The target is a YCII-related domain-containing protein, possibly a single domain of it: MKFLLILQGDDTGRGEPYADLSRDVFEHTAHEAGELVGGELLADPELAVTVPGRVRATPIDAYYLIDVETPARAIELAYLLPDTRTPGRSVEIRAVMRTTAFDL

The starting binder is a nanobody of 119 residues: EVQLQESGGGLVQAGGSLRLSCAASGRLSSIIVMGWFRQAPGKEREFVAEIIWSTGITYYADSVKGRFTISRDNAKNTVYLQMNSLKPEDTAVYYCAARIYDGTLTEYWGQGTQVTVSS

In silico complex, binder last:
């Protein structure tokens, strides 16, 4: 089962107050288990273009795609992200219902 | 229909130790995270420690690092908090919390157990 983890909120990536509590625990854990499909840091939300010109209420600055046996496992992995313990930050977990085939 | 029962609170002298326990019972599905929060009189509830259930990875508030240890017994659906080198400022009601997934992620709280550290 594939899930998109959407990392969102204020003050993303602008500082590393917890370098040892970075996203490395999540990435290492998911990668070692063969559960990490990919993930990217996104550009500053102020640079985003929205068509037809609406802006998201909550800025997004990173995502991960994971492949796990159960939804409970997706939630467990998300709790390894420091974003879940950082005021003003959150992780949204969205099930992927269909993969669009693109050359990415 | 999930119940959390704390035990092990009490009165202890500064520098002493206590071990809290919290057992989960009822319609248990997937325990995701269990942990401890505390609330001193006139203060907001604050995070103390948590454990990711399947991995055993732990997180602590800075104020308790090196003094408190969280652990679990998967078979008993029980989380423990070993509190060493207790200080008067650790005096609070300690609450067990669990996040459990059964198609919805639900947060459950225990009733709390009093810990009083005398000087």
């Amino acid at each position: 089962m594939k899930f998109l983890l959407i990392l969102q909120g204020d003050d993303t990536g602008r500082g590393e107050p917890y370098a040892d509590l970075s996203r490395d625990v999540f990435e290492h854990t998911a990668h070692e288990a063969g559960e990490l499909v990919g993930g990217e840091l996104l550009a500053d939300p102020e640079l985003a273009v929205t068509v037809p010109g609406r802006v998201r209420a909550t800025p997004i600055d990173a995502y991960y795609l994971i492949d796990v046996e159960t939804p409970a496992r997706a939630i467990e992995l998300a709790y390894l992200l420091p974003d879940t313990r950082t005021p003003g930050r959150s992780v949204e977990i969205r099930a992927v219902m269909r993969t669009t085939a693109f050359d990415l | 229909e999930v119940q959390l029962q704390e035990s092990g609170g009490g009165l202890v002298q500064a520098g002493g130790s206590l071990r809290l326990s919290c057992a989960a019972s009822g319609r248990l599905s997937s325990i995701i995270v269990m942990g401890w929060f505390r609330q001193a009189p006139g203060k907001e509830r604050e995070f103390v420690a948590e454990i990711i259930w399947s991995t055993g990875i732990t997180y602590y508030a800075d104020s308790v690092k090196g003094r408190f240890t969280i652990s679990r017994d998967n078979a008993k659906n029980t989380v423990y908090l070993q509190m060493n080198s207790l200080k008067p400022e650790d005096t609070a009601v300690y609450y067990c919390a669990a996040r459990i997934y059964d198609g919805t992620l639900t947060e459950y709280w225990g009733q709390g157990t009093q810990v009083t550290v005398s000087s």

Residues are numbered sequentially along each chain, without an antibody numbering scheme. The target site is helical and comprises Val25, Thr29, Pro71, Ala72, Arg73, Ile75, Glu76, Tyr79, Leu80 and Arg85. The nanobody reaches it with all three binding loops, CDR1 to CDR3.

Every structure and change in binding described here is computed, and none is measured. Each variant edits the current lead, initially the starting nanobody, and is compared with it.

## Variant 1: I57V

Ile57 in CDR2 rests against the target's Val25 and Leu80. Shortening it is predicted to be tolerated, and the lead stays unchanged. Valine keeps Leu80 but loses Val25, suggesting that the latter contact adds little.

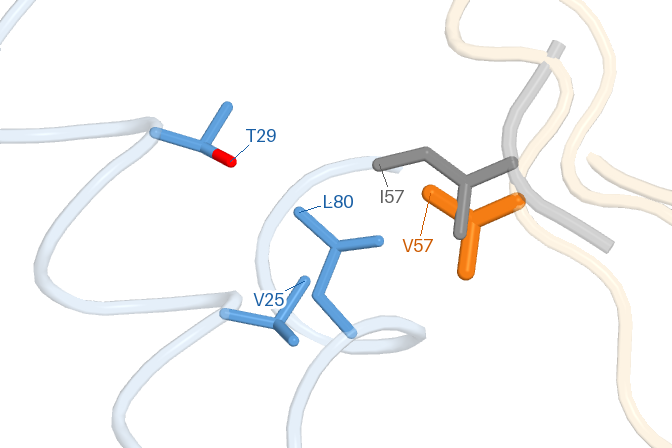
I57V near the target's Val25, Thr29 and Leu80, with the old side chain gray, the new one orange and target residues blue. Only one of the repeated predictions is pictured each time, with dashes for its possible hydrogen bonds; only those that persist from model to model count as bonds in the text.

## Variant 2: I52Y+I57V+Y59A

In CDR2, Ile52 touches the target's Glu76 and Leu80, Ile57 its Val25 and Leu80, and Tyr59 its Arg85. The combination is predicted to be severely damaging, and no reliable complex emerges. Since I57V alone is tolerated, suspicion falls on the added bulk at 52 or the lost ring at 59.

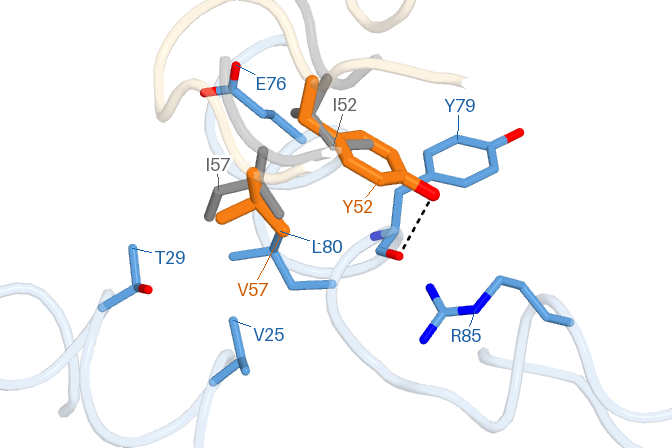
I52Y and I57V beside the target's Val25, Glu76, Leu80 and Arg85.

## Variant 3: V33P+R99L

Val33 in CDR1 and Arg99 in CDR3 both contact the target's Tyr79, the arginine also through a hydrogen bond. This variant is predicted to bind far worse, and its placement is uncertain. Proline may distort CDR1, and leucine's side chain cannot hydrogen-bond, but their effects are not separable.

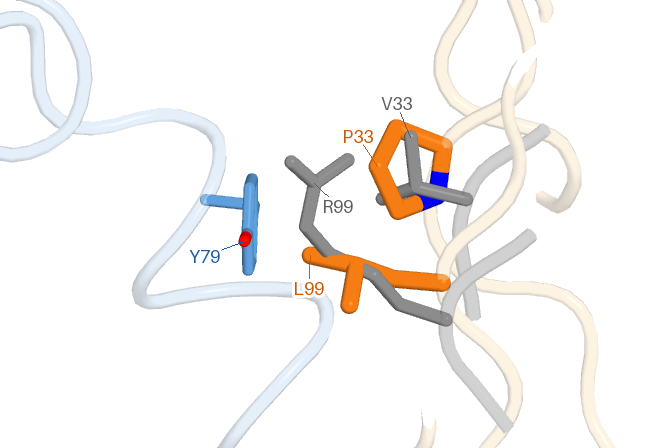
R99L and V33P around the target's Tyr79.

## Variant 4: Y59D

The binder's Tyr59 lies against the target's Arg85. Aspartate here is predicted to weaken binding greatly, leaving no dependable model of the complex. An acid might seem a natural partner for arginine, but it probably cannot replace tyrosine's reach and broad surface.

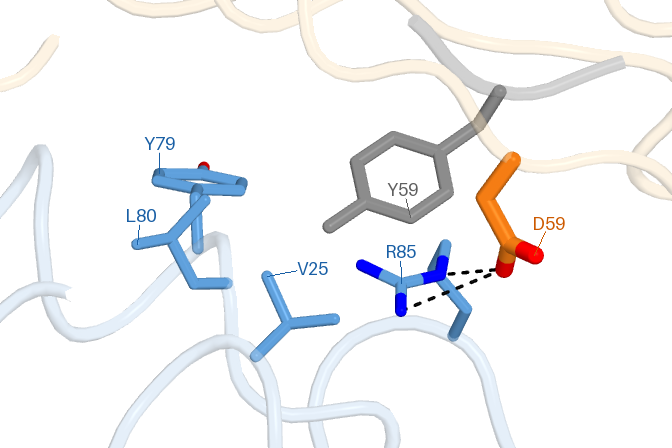
Y59D near the target's Tyr79, Leu80 and Arg85.

## Variant 5: I32T+V33P

Ile32 in CDR1 nestles among the target's Ala72, Ile75, Glu76 and Tyr79, while the binder's Val33 also meets Tyr79. Heavy damage to binding is predicted, with no convincing arrangement of the chains. Threonine offers less nonpolar surface, though V33P, shared with variant 3, could be responsible instead.

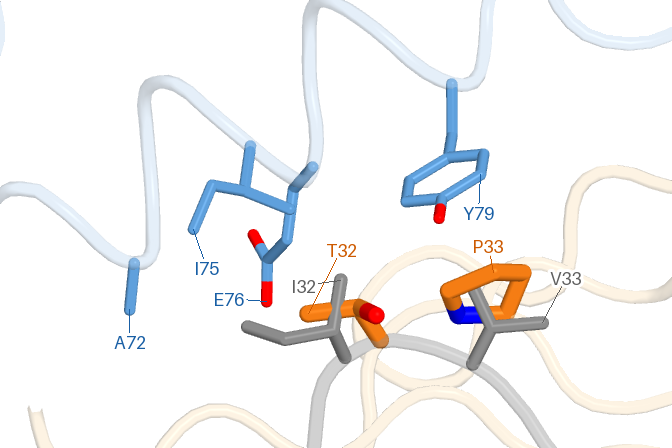
I32T and V33P beside the target's Ala72, Ile75, Glu76 and Tyr79.

## Variant 6: S30Y+S54K+Y101F

Ser30 in CDR1 grazes the target's Ala72, Ser54 in CDR2 hydrogen-bonds to its Glu76, and Tyr101 in CDR3 covers its Pro71, Ala72 and Ile75. Together the edits are predicted to be tolerated, without displacing the lead.

Tyr30 contacts Ala72 more fully, Lys54 touches Glu76 without the hydrogen bond, and Phe101 keeps tyrosine's partners. The binder's Phe47 and Glu50 also gain contact with the target's Arg85. Gains and losses may cancel.

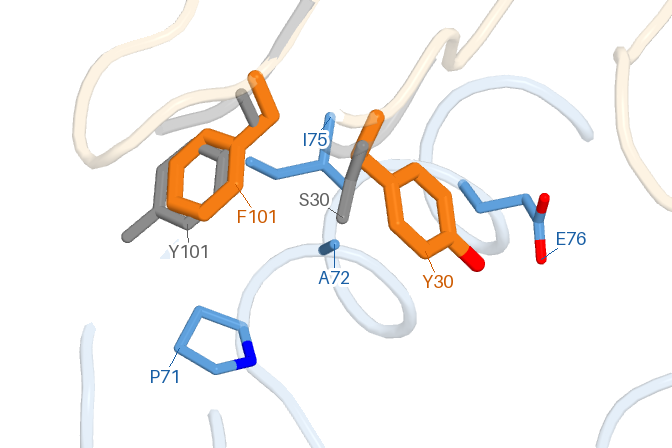
Y101F and S30Y near the target's Pro71, Ala72, Ile75 and Glu76.

## Variant 7: S54D+I57F+R99S

The binder's Ser54 and Arg99 hydrogen-bond to the target's Glu76 and Tyr79, respectively, and Ile57 touches its Val25 and Leu80. Predicted binding is about unchanged, so the lead stays.

The nanobody sits differently, however: Phe57 now meets Glu76, while Asp54 and Ser99 have no lasting partners. This outcome therefore says little about whether the original arrangement needs those hydrogen bonds.

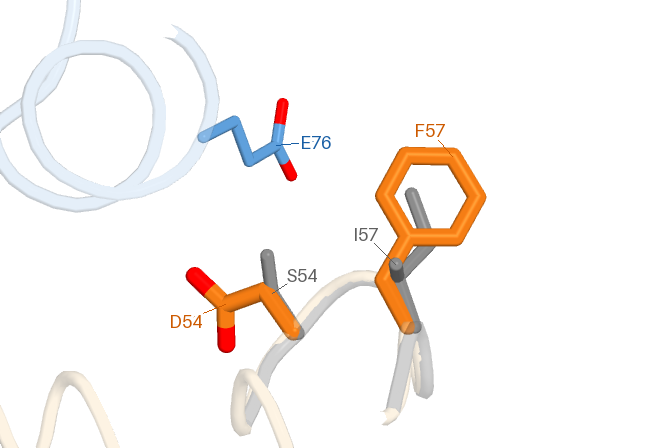
I57F and S54D near the target's Glu76, with the old binder laid onto the new pose.

## Variant 8: I32R+I52W

The binder's Ile32 contacts the target's Ala72, Ile75, Glu76 and Tyr79, and Ile52 contacts its Glu76 and Leu80. The pair is predicted to weaken binding sharply, and the complex cannot be modelled with confidence. Either larger side chain could crowd the helix, and arginine also brings charge into largely nonpolar surroundings.

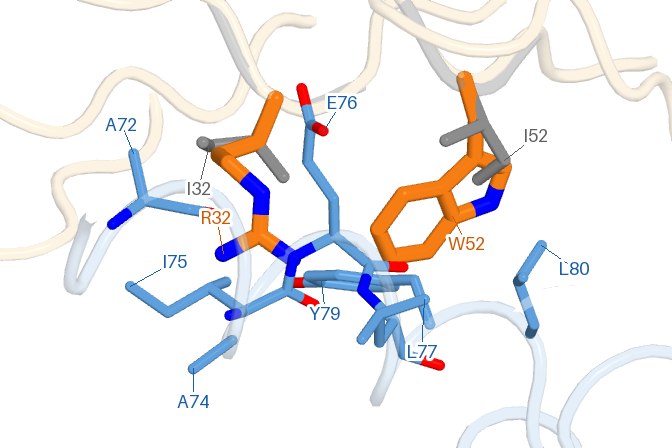
I32R and I52W laid onto the earlier design's pose, near the target's Ala72, Ile75, Glu76, Tyr79 and Leu80.

## Variant 9: I52A+Y101N

The binder's Ile52 leans on the target's Glu76 and Leu80, and Tyr101 on its Pro71, Ala72 and Ile75. Much worse binding is predicted, without a trustworthy pose. Both replacements remove nonpolar surface, a plausible cause that cannot be assigned to either alone.

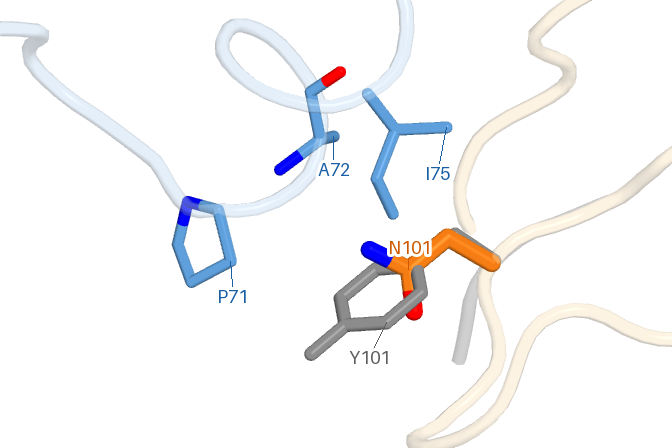
Y101N laid onto the earlier design's pose, beside the target's Pro71, Ala72 and Ile75.

## Variant 10: V33L

Val33 in CDR1 touches the target's Tyr79. Leucine is predicted to be advantageous, and this variant becomes the current lead. The partner remains Tyr79, so the longer nonpolar side chain probably fits the ring more closely.

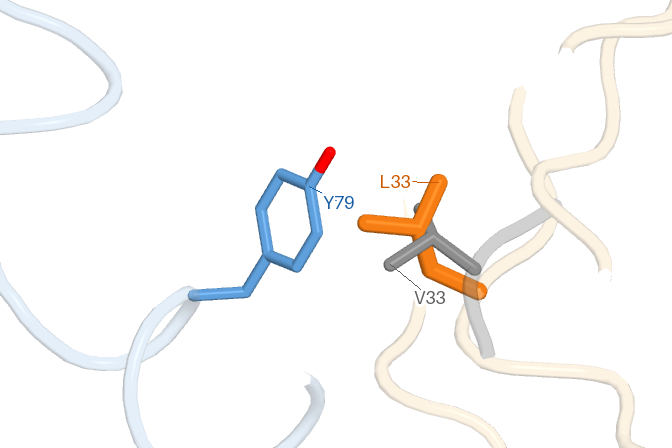
V33L beside the target's Tyr79.

## Variant 11: S30Y

The binder's Ser30 only brushes the target's Ala72. Tyrosine, now introduced alone, is predicted to weaken binding and is not kept. It makes fuller contact with Ala72, so the contacts do not explain the loss. Its tolerance in variant 6 may depend on the different residues around it there.

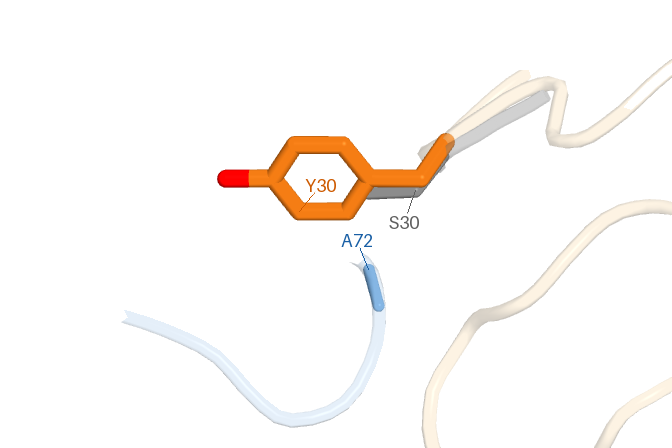
S30Y beside the target's Ala72.

## Variant 12: L33Q+I52F+W53Y

The binder's Leu33 meets the target's Tyr79, Ile52 meets its Glu76 and Leu80, and Trp53 in CDR2 skims Glu76. This variant is predicted to bind worse.

Gln33 nearly loses Tyr79, Phe52 adds it to its partners, and Tyr53 remains marginal. New hydrogen bonds link the binder's Ser54 to the target's Arg73, and the binder's Thr55 to Glu76. They may fail to repay the lost leucine contact, although no edit is isolated.

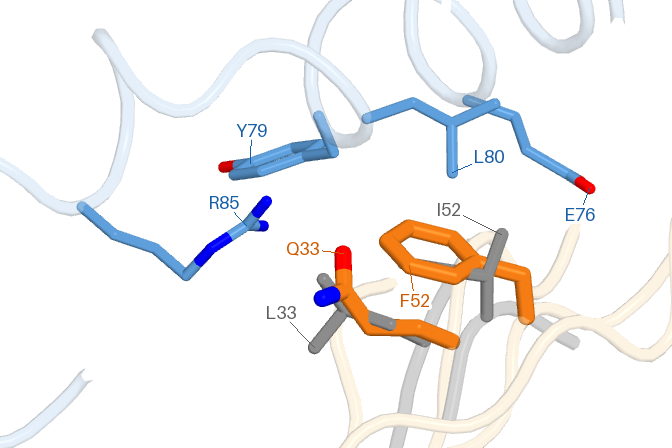
I52F and L33Q near the target's Glu76, Tyr79, Leu80 and Arg85.

## Variant 13: S54R+I57M+R99Y

In the current lead, Ser54 hydrogen-bonds to the target's Glu76 through backbone and side chain, Ile57 touches its Leu80, and Arg99 contacts and hydrogen-bonds to its Tyr79. The edits are predicted to be very damaging, and the binder finds no reliable position. Losing Arg99 may matter, but variant 7 absorbs that loss in a different pose, so the cause remains open.

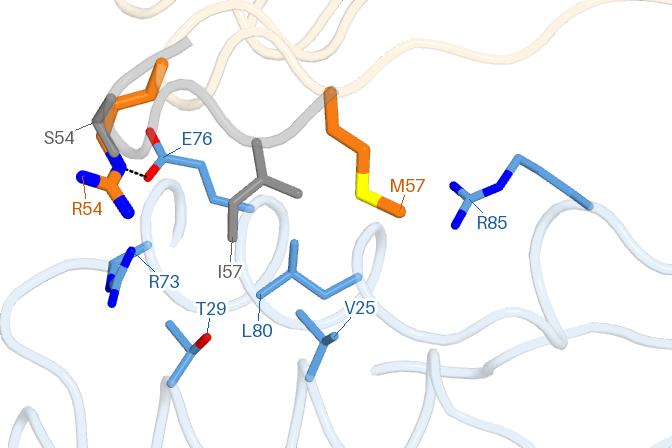
S54R and I57M near the target's Val25, Arg73, Glu76 and Leu80.

## Variant 14: S54G+Y101F

The binder's Ser54 hydrogen-bonds to the target's Glu76, and Tyr101 covers its Pro71, Ala72 and Ile75. The pair is predicted to strengthen binding, and both edits enter the lead.

Gly54 keeps the backbone hydrogen bond, the binder's Thr55 gains contact with Glu76, and Phe101 retains the same partners. Glycine may let the loop settle closer, while phenylalanine suits a nonpolar patch. Neither earns the credit alone.

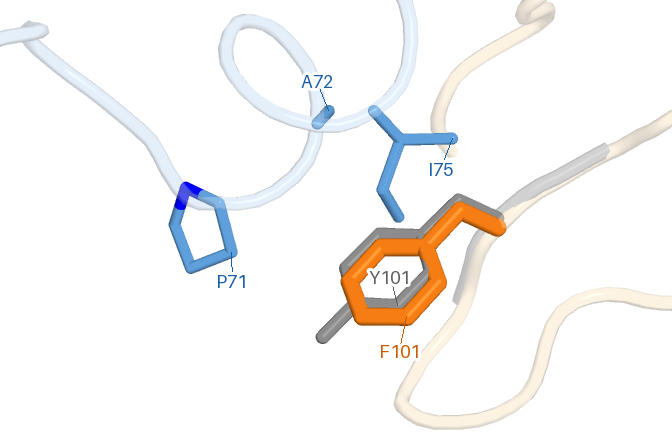
Y101F beside the target's Pro71, Ala72 and Ile75.

## Variant 15: S29G+S30T+I52V

In CDR1, Ser29 has no consistent partner and Ser30 lightly touches the target's Ala72. In CDR2, Ile52 contacts the target's Glu76 and Leu80. The variant is predicted to bind better and becomes the current lead.

Gly29 still has no steady contact, Thr30 rests against Ala72, and Val52 keeps both partners. Threonine's extra methyl group or valine's compactness may improve the fit, and glycine could act through loop shape.

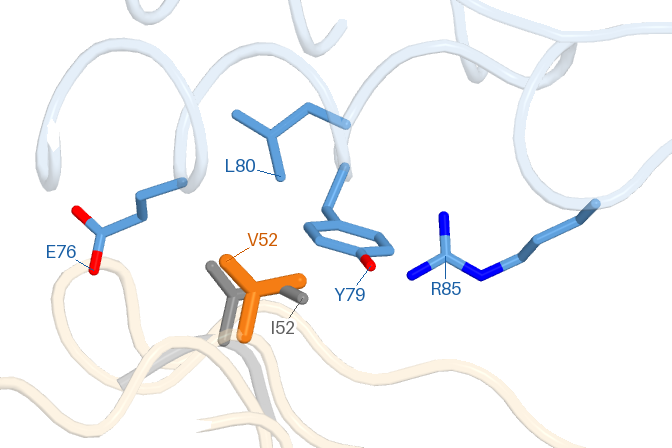
I52V near the target's Glu76, Tyr79, Leu80 and Arg85.

## Variant 16: I32P+I57P+Y59S

The binder's Ile32 touches the target's Ala72, Ile75, Glu76 and Tyr79, Ile57 its Val25 and Leu80, and Tyr59 its Arg85. Binding is predicted to weaken drastically, with no credible complex. The prolines may strain their loops, and serine removes the ring at 59, as aspartate does in variant 4.

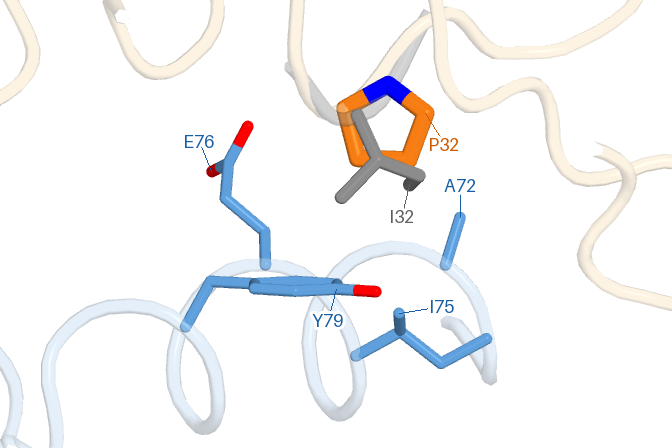
I32P laid onto the earlier design's pose, among the target's Ala72, Ile75, Glu76 and Tyr79.

## Variant 17: T30Q+E50S+Y59F

The binder's Thr30 contacts the target's Ala72. In CDR2, Glu50 forms a salt bridge with the target's Arg85, which Tyr59 also touches. The combination is predicted to bind far worse.

Gln30 scarcely reaches Ala72, Ser50 loses the salt bridge, and the binder's Arg99 no longer lies against the target's Tyr79. Phe59 contacts Leu80 and Arg85. The lost charge pair is a likely contributor, though the missing tyrosine hydroxyl or the other losses could also matter.

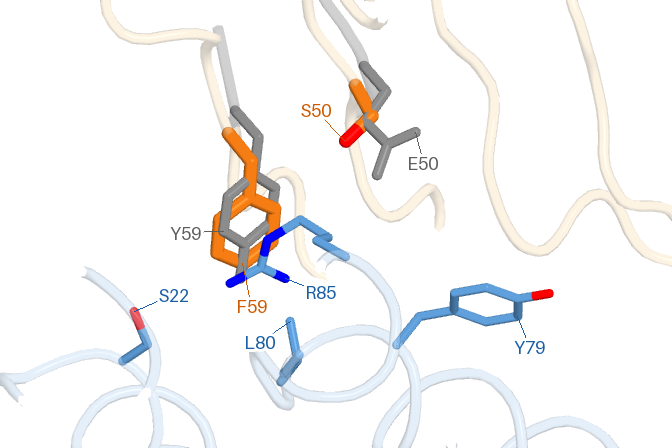
Y59F and E50S near the target's Tyr79, Leu80 and Arg85.

## What the target wants

The best design overall is variant 15: EVQLQESGGGLVQAGGSLRLSCAASGRLGTIILMGWFRQAPGKEREFVAEIVWGTGITYYADSVKGRFTISRDNAKNTVYLQMNSLKPEDTAVYYCAARIFDGTLTEYWGQGTQVTVSS

It carries S29G+S30T+V33L+I52V+S54G+Y101F, has a confidently modelled interface, and is predicted to bind far better than the starting nanobody.

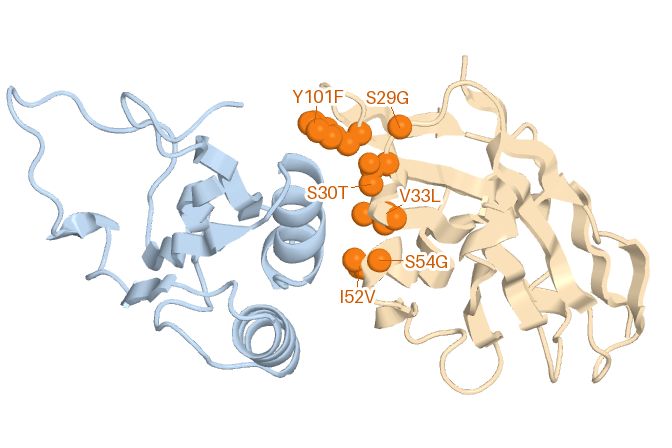
The whole final complex, with the target pale blue, the binder pale orange and side chains that differ from the start as orange spheres.

The predictions favor close nonpolar contact along the target's helix from Pro71 to Leu80. The binder's Ile32 sits centrally, Phe101 covers the target's Pro71, Ala72 and Ile75, and the binder's Leu105 meets Ile75 and Tyr79. Leucine at binder position 33, against Tyr79, is the only gain traced to a single edit. Compact branched side chains appear to suit binder positions 30, 52 and 57.

Polar contacts complete the modelled interface. The binder's Gly54 backbone hydrogen-bonds to the target's Glu76, with Thr55 alongside, and its Arg99 hydrogen-bonds to the target's Tyr79. The target's Arg85 pairs with the binder's Glu50 and Tyr59, and every variant replacing that tyrosine is predicted to bind far worse.

Single edits argue against aspartate at binder position 59 and tyrosine at 30. Less certainly, because the edits come in groups, the predictions disfavor prolines at 32, 33 or 57, polar replacements at 32, 33 or 101, aromatics or alanine at 52, and removal of the acid at 50.